# Nanobody mutants against a bAvd-like domain-containing protein

The target was a bAvd-like domain-containing protein from the Parcubacteria group.

Target sequence: MSNFTSKPPPPQQISIPIVEHITRLYSEIYQFGKKIPKRDRFGLLARIENYCLACLELSLEATFTKSQNKSFILDKLQIKIEIIKRLARLGWNLKIIEQAKYLELETRLQTISKMTTGWLKYLDQKSRN

Starting nanobody (numbered sequentially, not by an antibody scheme): QVQLQESGGGLVQAGGSLRLSCAASGTDFSISPVGWYRQAPGKERELVASILADGFARYADSVKGRFTISRDNAKNTVYLQMNSLKPEDTAVYYCAVYVVVLTGGPRVKRYWGQGTQVTVSS

Modelled complex:
Amino acid sequence: MSNFTSKPPPPQQISIPIVEHITRLYSEIYQFGKKIPKRDRFGLLARIENYCLACLELSLEATFTKSQNKSFILDKLQIKIEIIKRLARLGWNLKIIEQAKYLELETRLQTISKMTTGWLKYLDQKSRN
Amino acid sequence: QVQLQESGGGLVQAGGSLRLSCAASGTDFSISPVGWYRQAPGKERELVASILADGFARYADSVKGRFTISRDNAKNTVYLQMNSLKPEDTAVYYCAVYVVVLTGGPRVKRYWGQGTQVTVSS
């Protein structure tokens, strides 16, 4: 999993790590939310959680969808990951998310984004052959 | 294996400048947030500046306007330009990088450098 930038891996090896990373992302946000006041928990944090669940659903859908249709699903996943990055930064700026937690979340989000881009690159190379 | 090497510390008079460097290996530096921390004698280690993968930077209030963090992903290096130094800036400065590691499932870990001493004399 640490070598996401070398050669494109087989599709199942890409999808399984992405699903695991998104699952961990949601779990971390869920546990963090337990210590957040209601206003923020049911506002910004709930929105981030919903986008994380949407990402999980899209990653699973891409796993089980025919090769020619995976790219469309992964493009949607990429958009939602970017939305989560911006909502998390907003939470950091509003002091809802502390600095250490934010840097941890950002690190995982960047990793998921790189894995998604790698999968798209693999599919692009495959379609040109 | 992630490794960090700080350099650029030293002795400087108040009002002077130093540029710290943190070179990293063993990770995809382009997607990692990096922070500069400092620890003065008898005090807890504190975050001074951080820079995200996209270049967005944030600073502690005590250094805003005097310190600038930047990154050169081609060289796997992060810099801390420290201007208008004060005796209160005297500390060991550490860089830290956040990466995802896979041991025991994917988790985020923070790696530290060994530190570089900055001493500001009055």

All structures and binding outcomes here are computer predictions, not measurements.

## Y98→M, L102→G, P106→V and V108→Y

The CDR3 mutant Y98→M, L102→G, P106→V, V108→Y was a far poorer predicted binder than the starting design, which served as the reference. In the reference, Y98 and V108 packed against target E104 and T107, and P106 lay against target E20, H21 and R24, with its backbone hydrogen-bonded to target R108. The mutant could not be placed reliably, so its contacts were unknown.

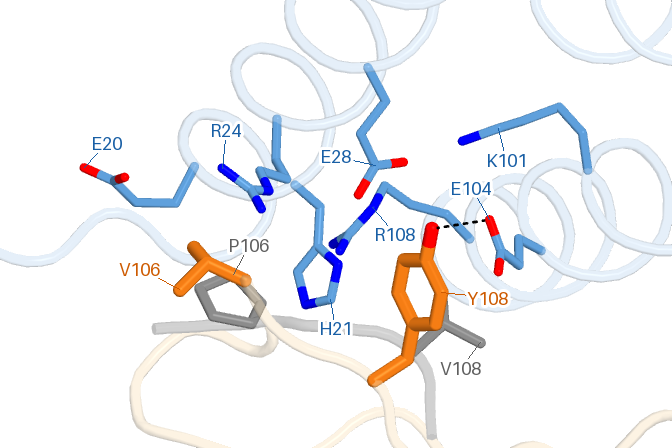
V108→Y and P106→V near target E20, H21, E104 and R108, with old side chains gray, new ones orange and target residues blue. In every panel, a dashed line is a polar contact in that particular model; the text goes by what most predictions agree on, which may be fewer bonds.

## V100→L, V101→I, L102→P and V108→L

With V100→L, V101→I, L102→P and V108→L in CDR3, predicted affinity fell sharply. V100 had rested on target H21, T107 and T111, whereas V101 and L102 had made little contact. No dependable complex emerged. The longer leucines may have crowded the target helices, or the proline may have distorted the loop.

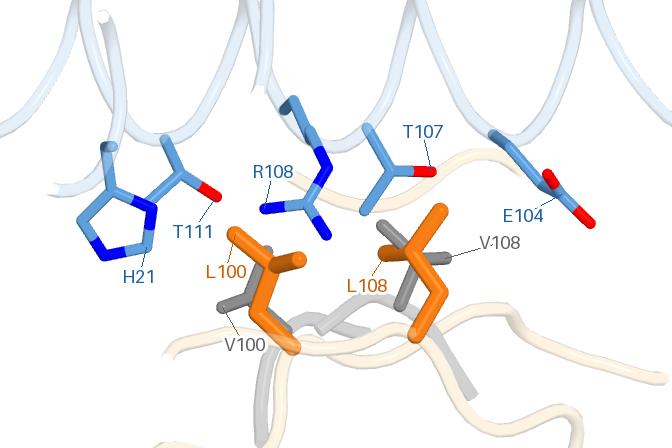
V100→L and V108→L beside target H21, E104, T107, R108 and T111.

## Y98→K, V99→A, L102→F and P106→L

The CDR3 replacements Y98→K, V99→A, L102→F and P106→L were predicted to weaken binding greatly, and left the binding mode unresolved. V99 and L102 had only grazed the target, so suspicion fell more on losing the ring of Y98, which had packed on target L103, or the backbone rigidity of P106.

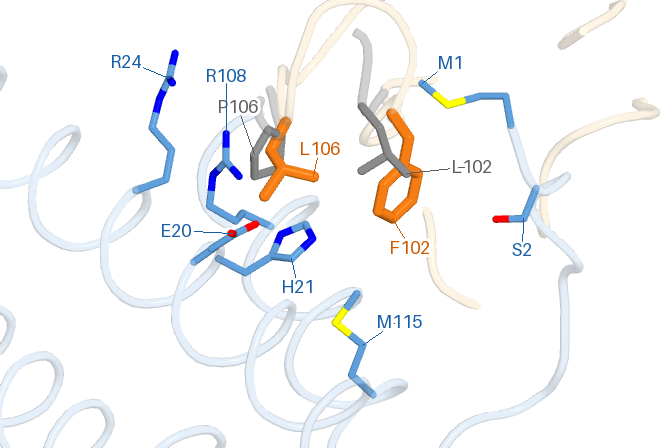
P106→L and L102→F near target E20, H21, R24 and R108.

## L52→H, D54→S and R58→Q

In CDR2, L52→H, D54→S and R58→Q had a strongly negative predicted effect. L52 had packed against target Y102 and E106, D54 had formed a salt bridge with target R89, and R58 had lain on target W92 while hydrogen-bonding to target N93. The mutant had no reliable pose, but serine cannot form that salt bridge and glutamine has less reach than arginine.

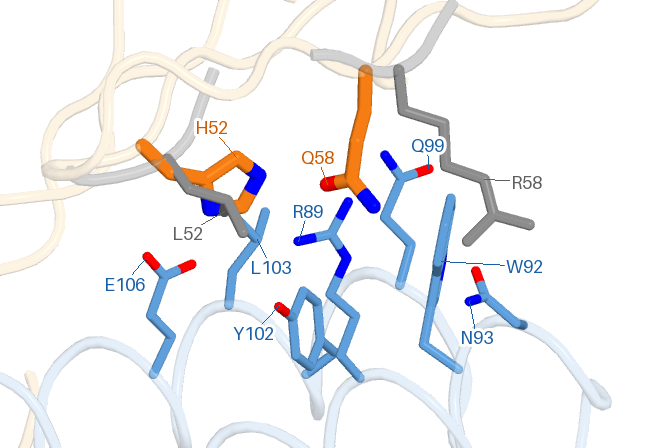
L52→H and R58→Q beside target W92, N93, Y102 and E106.

## L52→W, A53→I and P106→L

Combining L52→W and A53→I in CDR2 with P106→L in CDR3 gave a much poorer predicted binder, with no trustworthy placement. Each replacement enlarged a residue already touching the target, including A53 against target Q110, so crowding was a plausible cause.

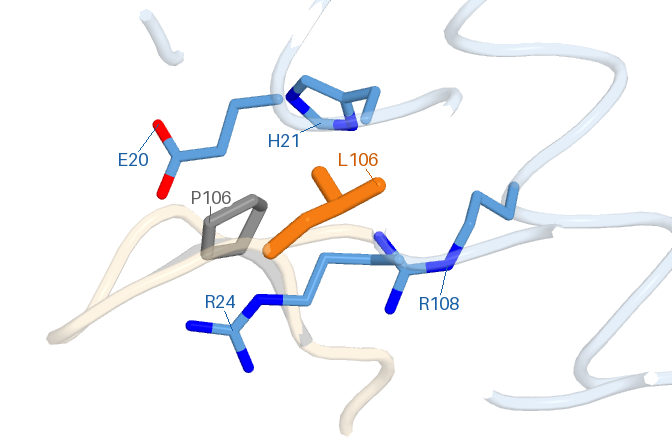
P106→L, with the mutant laid onto the reference pose, near target E20, H21, R24 and R108.

## R58→S, V100→I and V108→T

Predicted affinity fell with R58→S in CDR2 and V100→I and V108→T in CDR3. S58 still touched target W92 but hydrogen-bonded to target Q99 instead of N93. I100 gained packing on target R108, while the more polar T108 lost it. Elsewhere, binder S50 engaged target Q99 and L103, and binder P33 left target E106. These mixed changes did not clearly explain the decline.

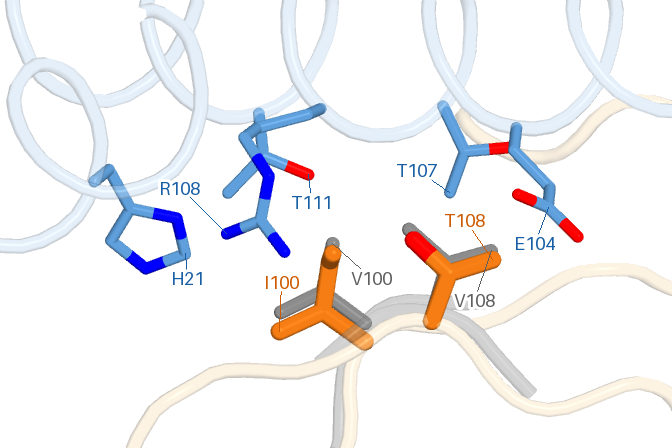
V100→I and V108→T against target H21, E104, T107, R108 and T111.

## S50→F, A53→Q, V100→Y and P106→N

The mutant carrying S50→F and A53→Q in CDR2 and V100→Y and P106→N in CDR3 was a poorer predicted binder. S50 had only brushed target W92 and Q99. Aromatic rings there and at binder position 100 may have needed too much room, although the uncertain pose left this unconfirmed.

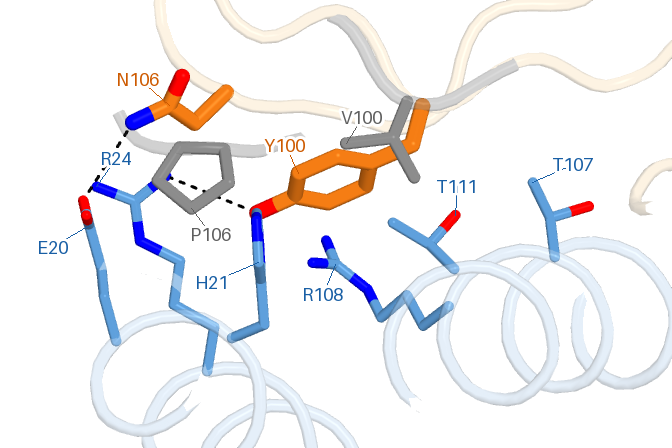
V100→Y and P106→N near target E20, H21, T107 and T111.

## R58→K, Y98→H and V108→L

For R58→K in CDR2 with Y98→H and V108→L in CDR3, the predicted effect was strongly negative, and no convincing complex formed. The replacements were chemically modest, but lysine lacks the flat guanidinium group that may have suited target W92 and N93, and histidine offers target L103 less nonpolar surface than tyrosine.

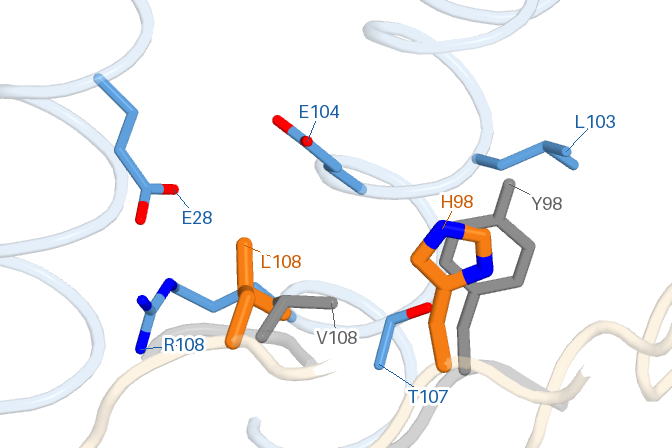
V108→L and Y98→H near target L103, E104, T107 and R108.

## D28→Y, L52→Q and D54→Y

D28→Y in CDR1, together with L52→Q and D54→Y in CDR2, was predicted to weaken binding severely. The mutant's position was indeterminate, but tyrosines could not have reproduced the salt bridges from D28 to target K114 and from D54 to target R89. Glutamine also made a hydrophobic contact position polar.

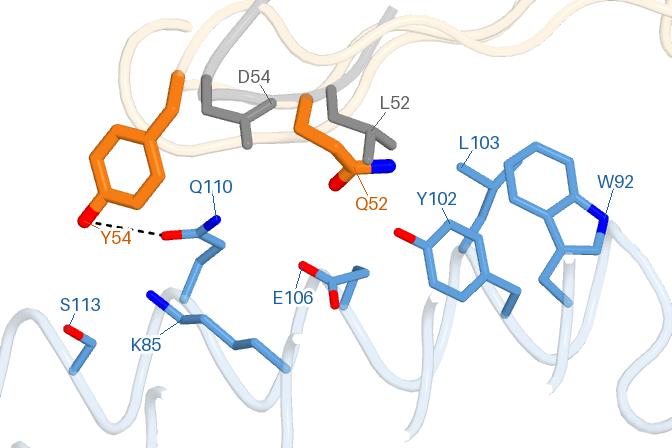
L52→Q and D54→Y near target K85, W92, Y102 and E106.

## S50→T, F56→Y and Y98→R

With S50→T and F56→Y in CDR2 and Y98→R in CDR3, predicted affinity rose, and this mutant became the reference. T50, larger by a methyl group, packed on target W92, which serine had scarcely reached. Y56 preserved the packing on target R89 and W92. R98 stayed against target L103 and T107 but no longer packed on target E104, and formed no salt bridge in exchange. Better filling beside W92 may have helped, though no replacement was tested alone.

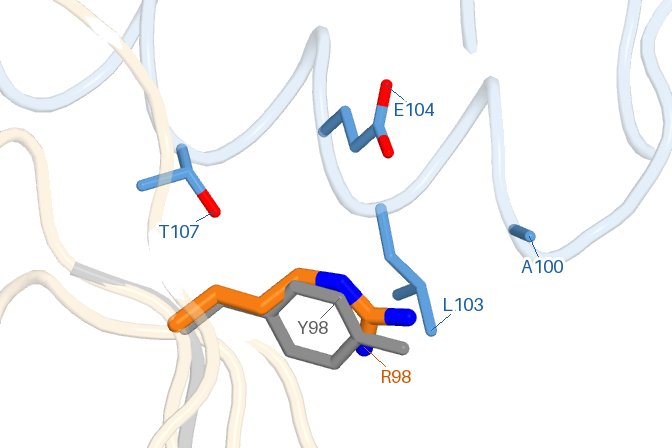
Y98→R beside target A100, L103, E104 and T107.

## Y56→W, V99→I and V100→F

Adding Y56→W in CDR2 and V99→I and V100→F in CDR3 produced a far poorer predicted binder than the new reference. W56 and I99 kept their predecessors' contacts, but F100 lost target T107. Target R108 also lost its hydrogen bond to the binder's P106 backbone and its packing with binder V108, suggesting that the bulky ring had shifted CDR3.

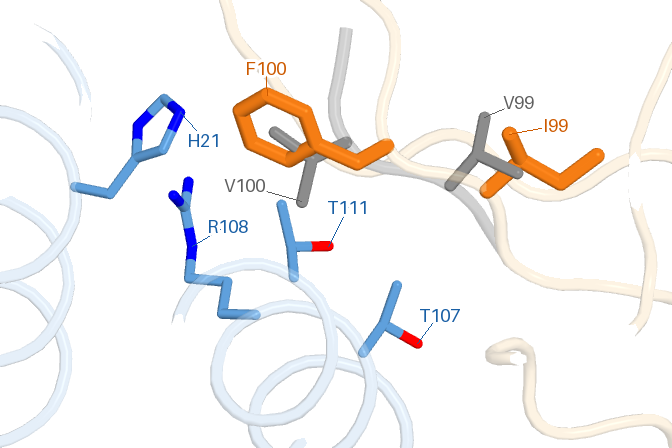
V100→F and V99→I beside target H21, T107, R108 and T111.

## I31→V, R58→S and G105→N

The replacements I31→V, R58→S and G105→N, one in each CDR, lowered predicted affinity steeply and gave no credible pose. Shorter side chains may have weakened the packing of I31 on target K114 and removed the hydrogen bond from R58 to target N93. G105 had been only marginally in contact with target E20 and R24.

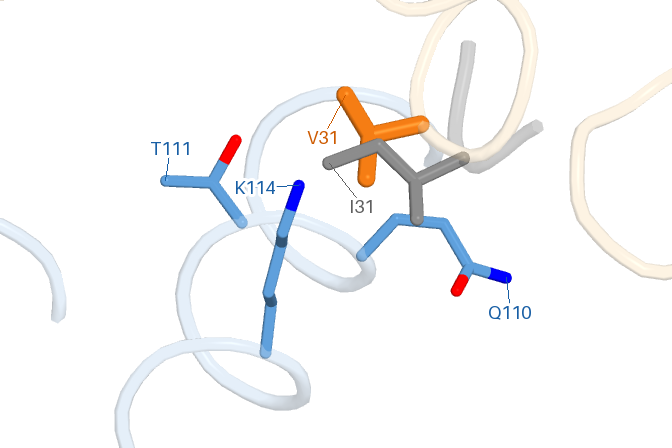
I31→V near target Q110, T111 and K114.

## T50→L, Y56→H, L102→S and G105→R

T50→L and Y56→H in CDR2, with L102→S and G105→R in CDR3, were predicted to strengthen binding, and this mutant became the reference. L50 extended its packing from target W92 to Q99 and L103, while H56 retained target R89 but lost W92. S102 hydrogen-bonded to target H21, which leucine had only skimmed. Binder P33 gained target L103 and binder V100 gained target R108, whereas framework L47 left target Q99 and binder P106 left target R24. R105 sat near the like-charged target R24, a possible cost that the new packing and hydrogen bond may have outweighed.

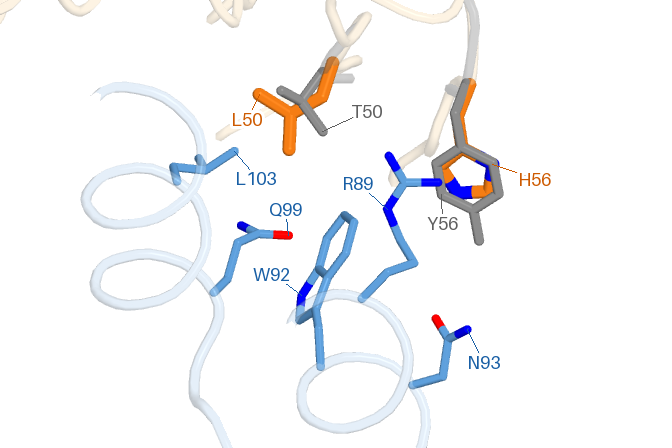
T50→L and Y56→H beside target R89, W92, Q99 and L103.

## L52→I, S102→R and V108→I

The predicted effect of L52→I in CDR2 with S102→R and V108→I in CDR3 was strongly negative. Both isoleucines kept the earlier contacts, and R102 traded the hydrogen bond to target H21 for a salt bridge with target E20. However, binder V100 lost target T107 and R108, and the binder's P106 backbone lost its hydrogen bond to target R108. The salt bridge apparently did not compensate for a less well seated loop.

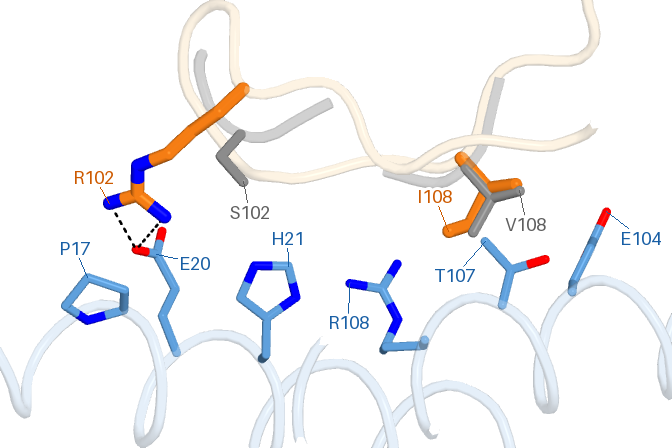
V108→I and S102→R near target E20, H21, E104, T107 and R108.

## L52→W, R98→Y, P106→T and R107→W

L52→W in CDR2 with R98→Y, P106→T and R107→W in CDR3 yielded a much poorer predicted binder that could not be positioned with confidence. Tyrosine had been accommodated at binder position 98 in the starting design, and binder R107 had hardly touched the target. Crowding at target Y102 or loss of the proline therefore seemed likelier causes.

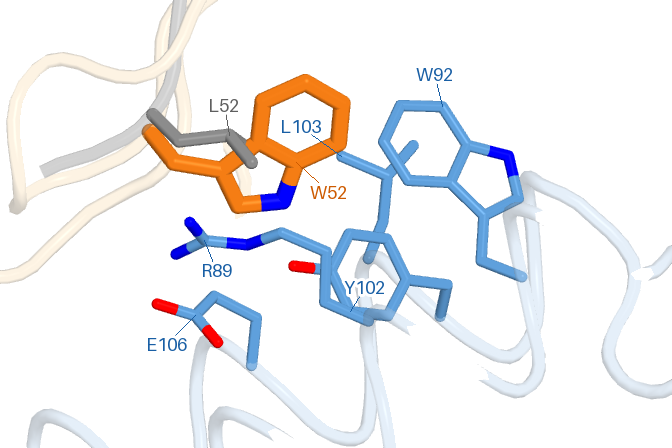
L52→W near target R89, W92, Y102, L103 and E106.

## The final design

The best design carried S50→L, F56→H, Y98→R, L102→S and G105→R. It was a far better predicted binder than the starting nanobody, with a confidently modelled interface.

Final sequence: QVQLQESGGGLVQAGGSLRLSCAASGTDFSISPVGWYRQAPGKERELVALILADGHARYADSVKGRFTISRDNAKNTVYLQMNSLKPEDTAVYYCAVRVVVSTGRPRVKRYWGQGTQVTVSS

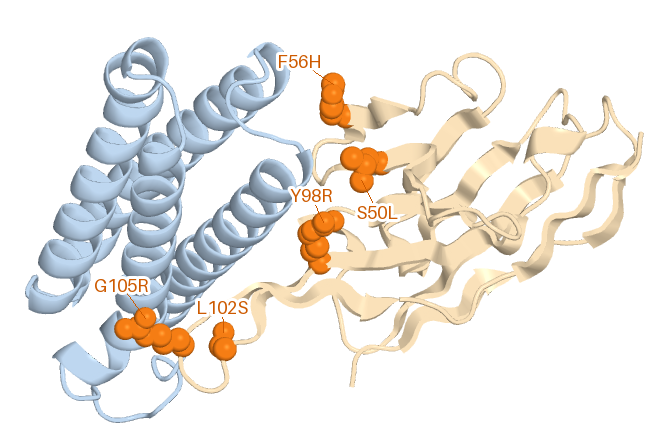
The final complex, with the target pale blue, the binder pale orange and side chains that differ from the start as orange spheres.

## What the predictions favored

Because replacements always came in groups, preferences at single positions remained inferences. On this helical surface, the predictions favored a compact CDR3, with valines at binder positions 100 and 108 against target T107 and R108, P106 hydrogen-bonding through its backbone to target R108, and a small polar residue at binder position 102 for target H21. Arginine at binder position 98 was compatible with packing on target L103 and T107.

In CDR2, they favored leucine at position 50 against target W92, Q99 and L103, leucine at 52 against target Y102, alanine at 53 against target Q110, and arginine at 58 for target W92 and N93. Binder position 56 accepted several rings against target R89. Acidic binder residues D28 and D54 complemented target K114 and R89, with binder I31 also packing on K114.

The changes to avoid were added bulk at binder positions 52, 53, 100 and 108, replacement of P106 or R58, and removal of those aspartates, each of which appeared only in poorer predicted binders.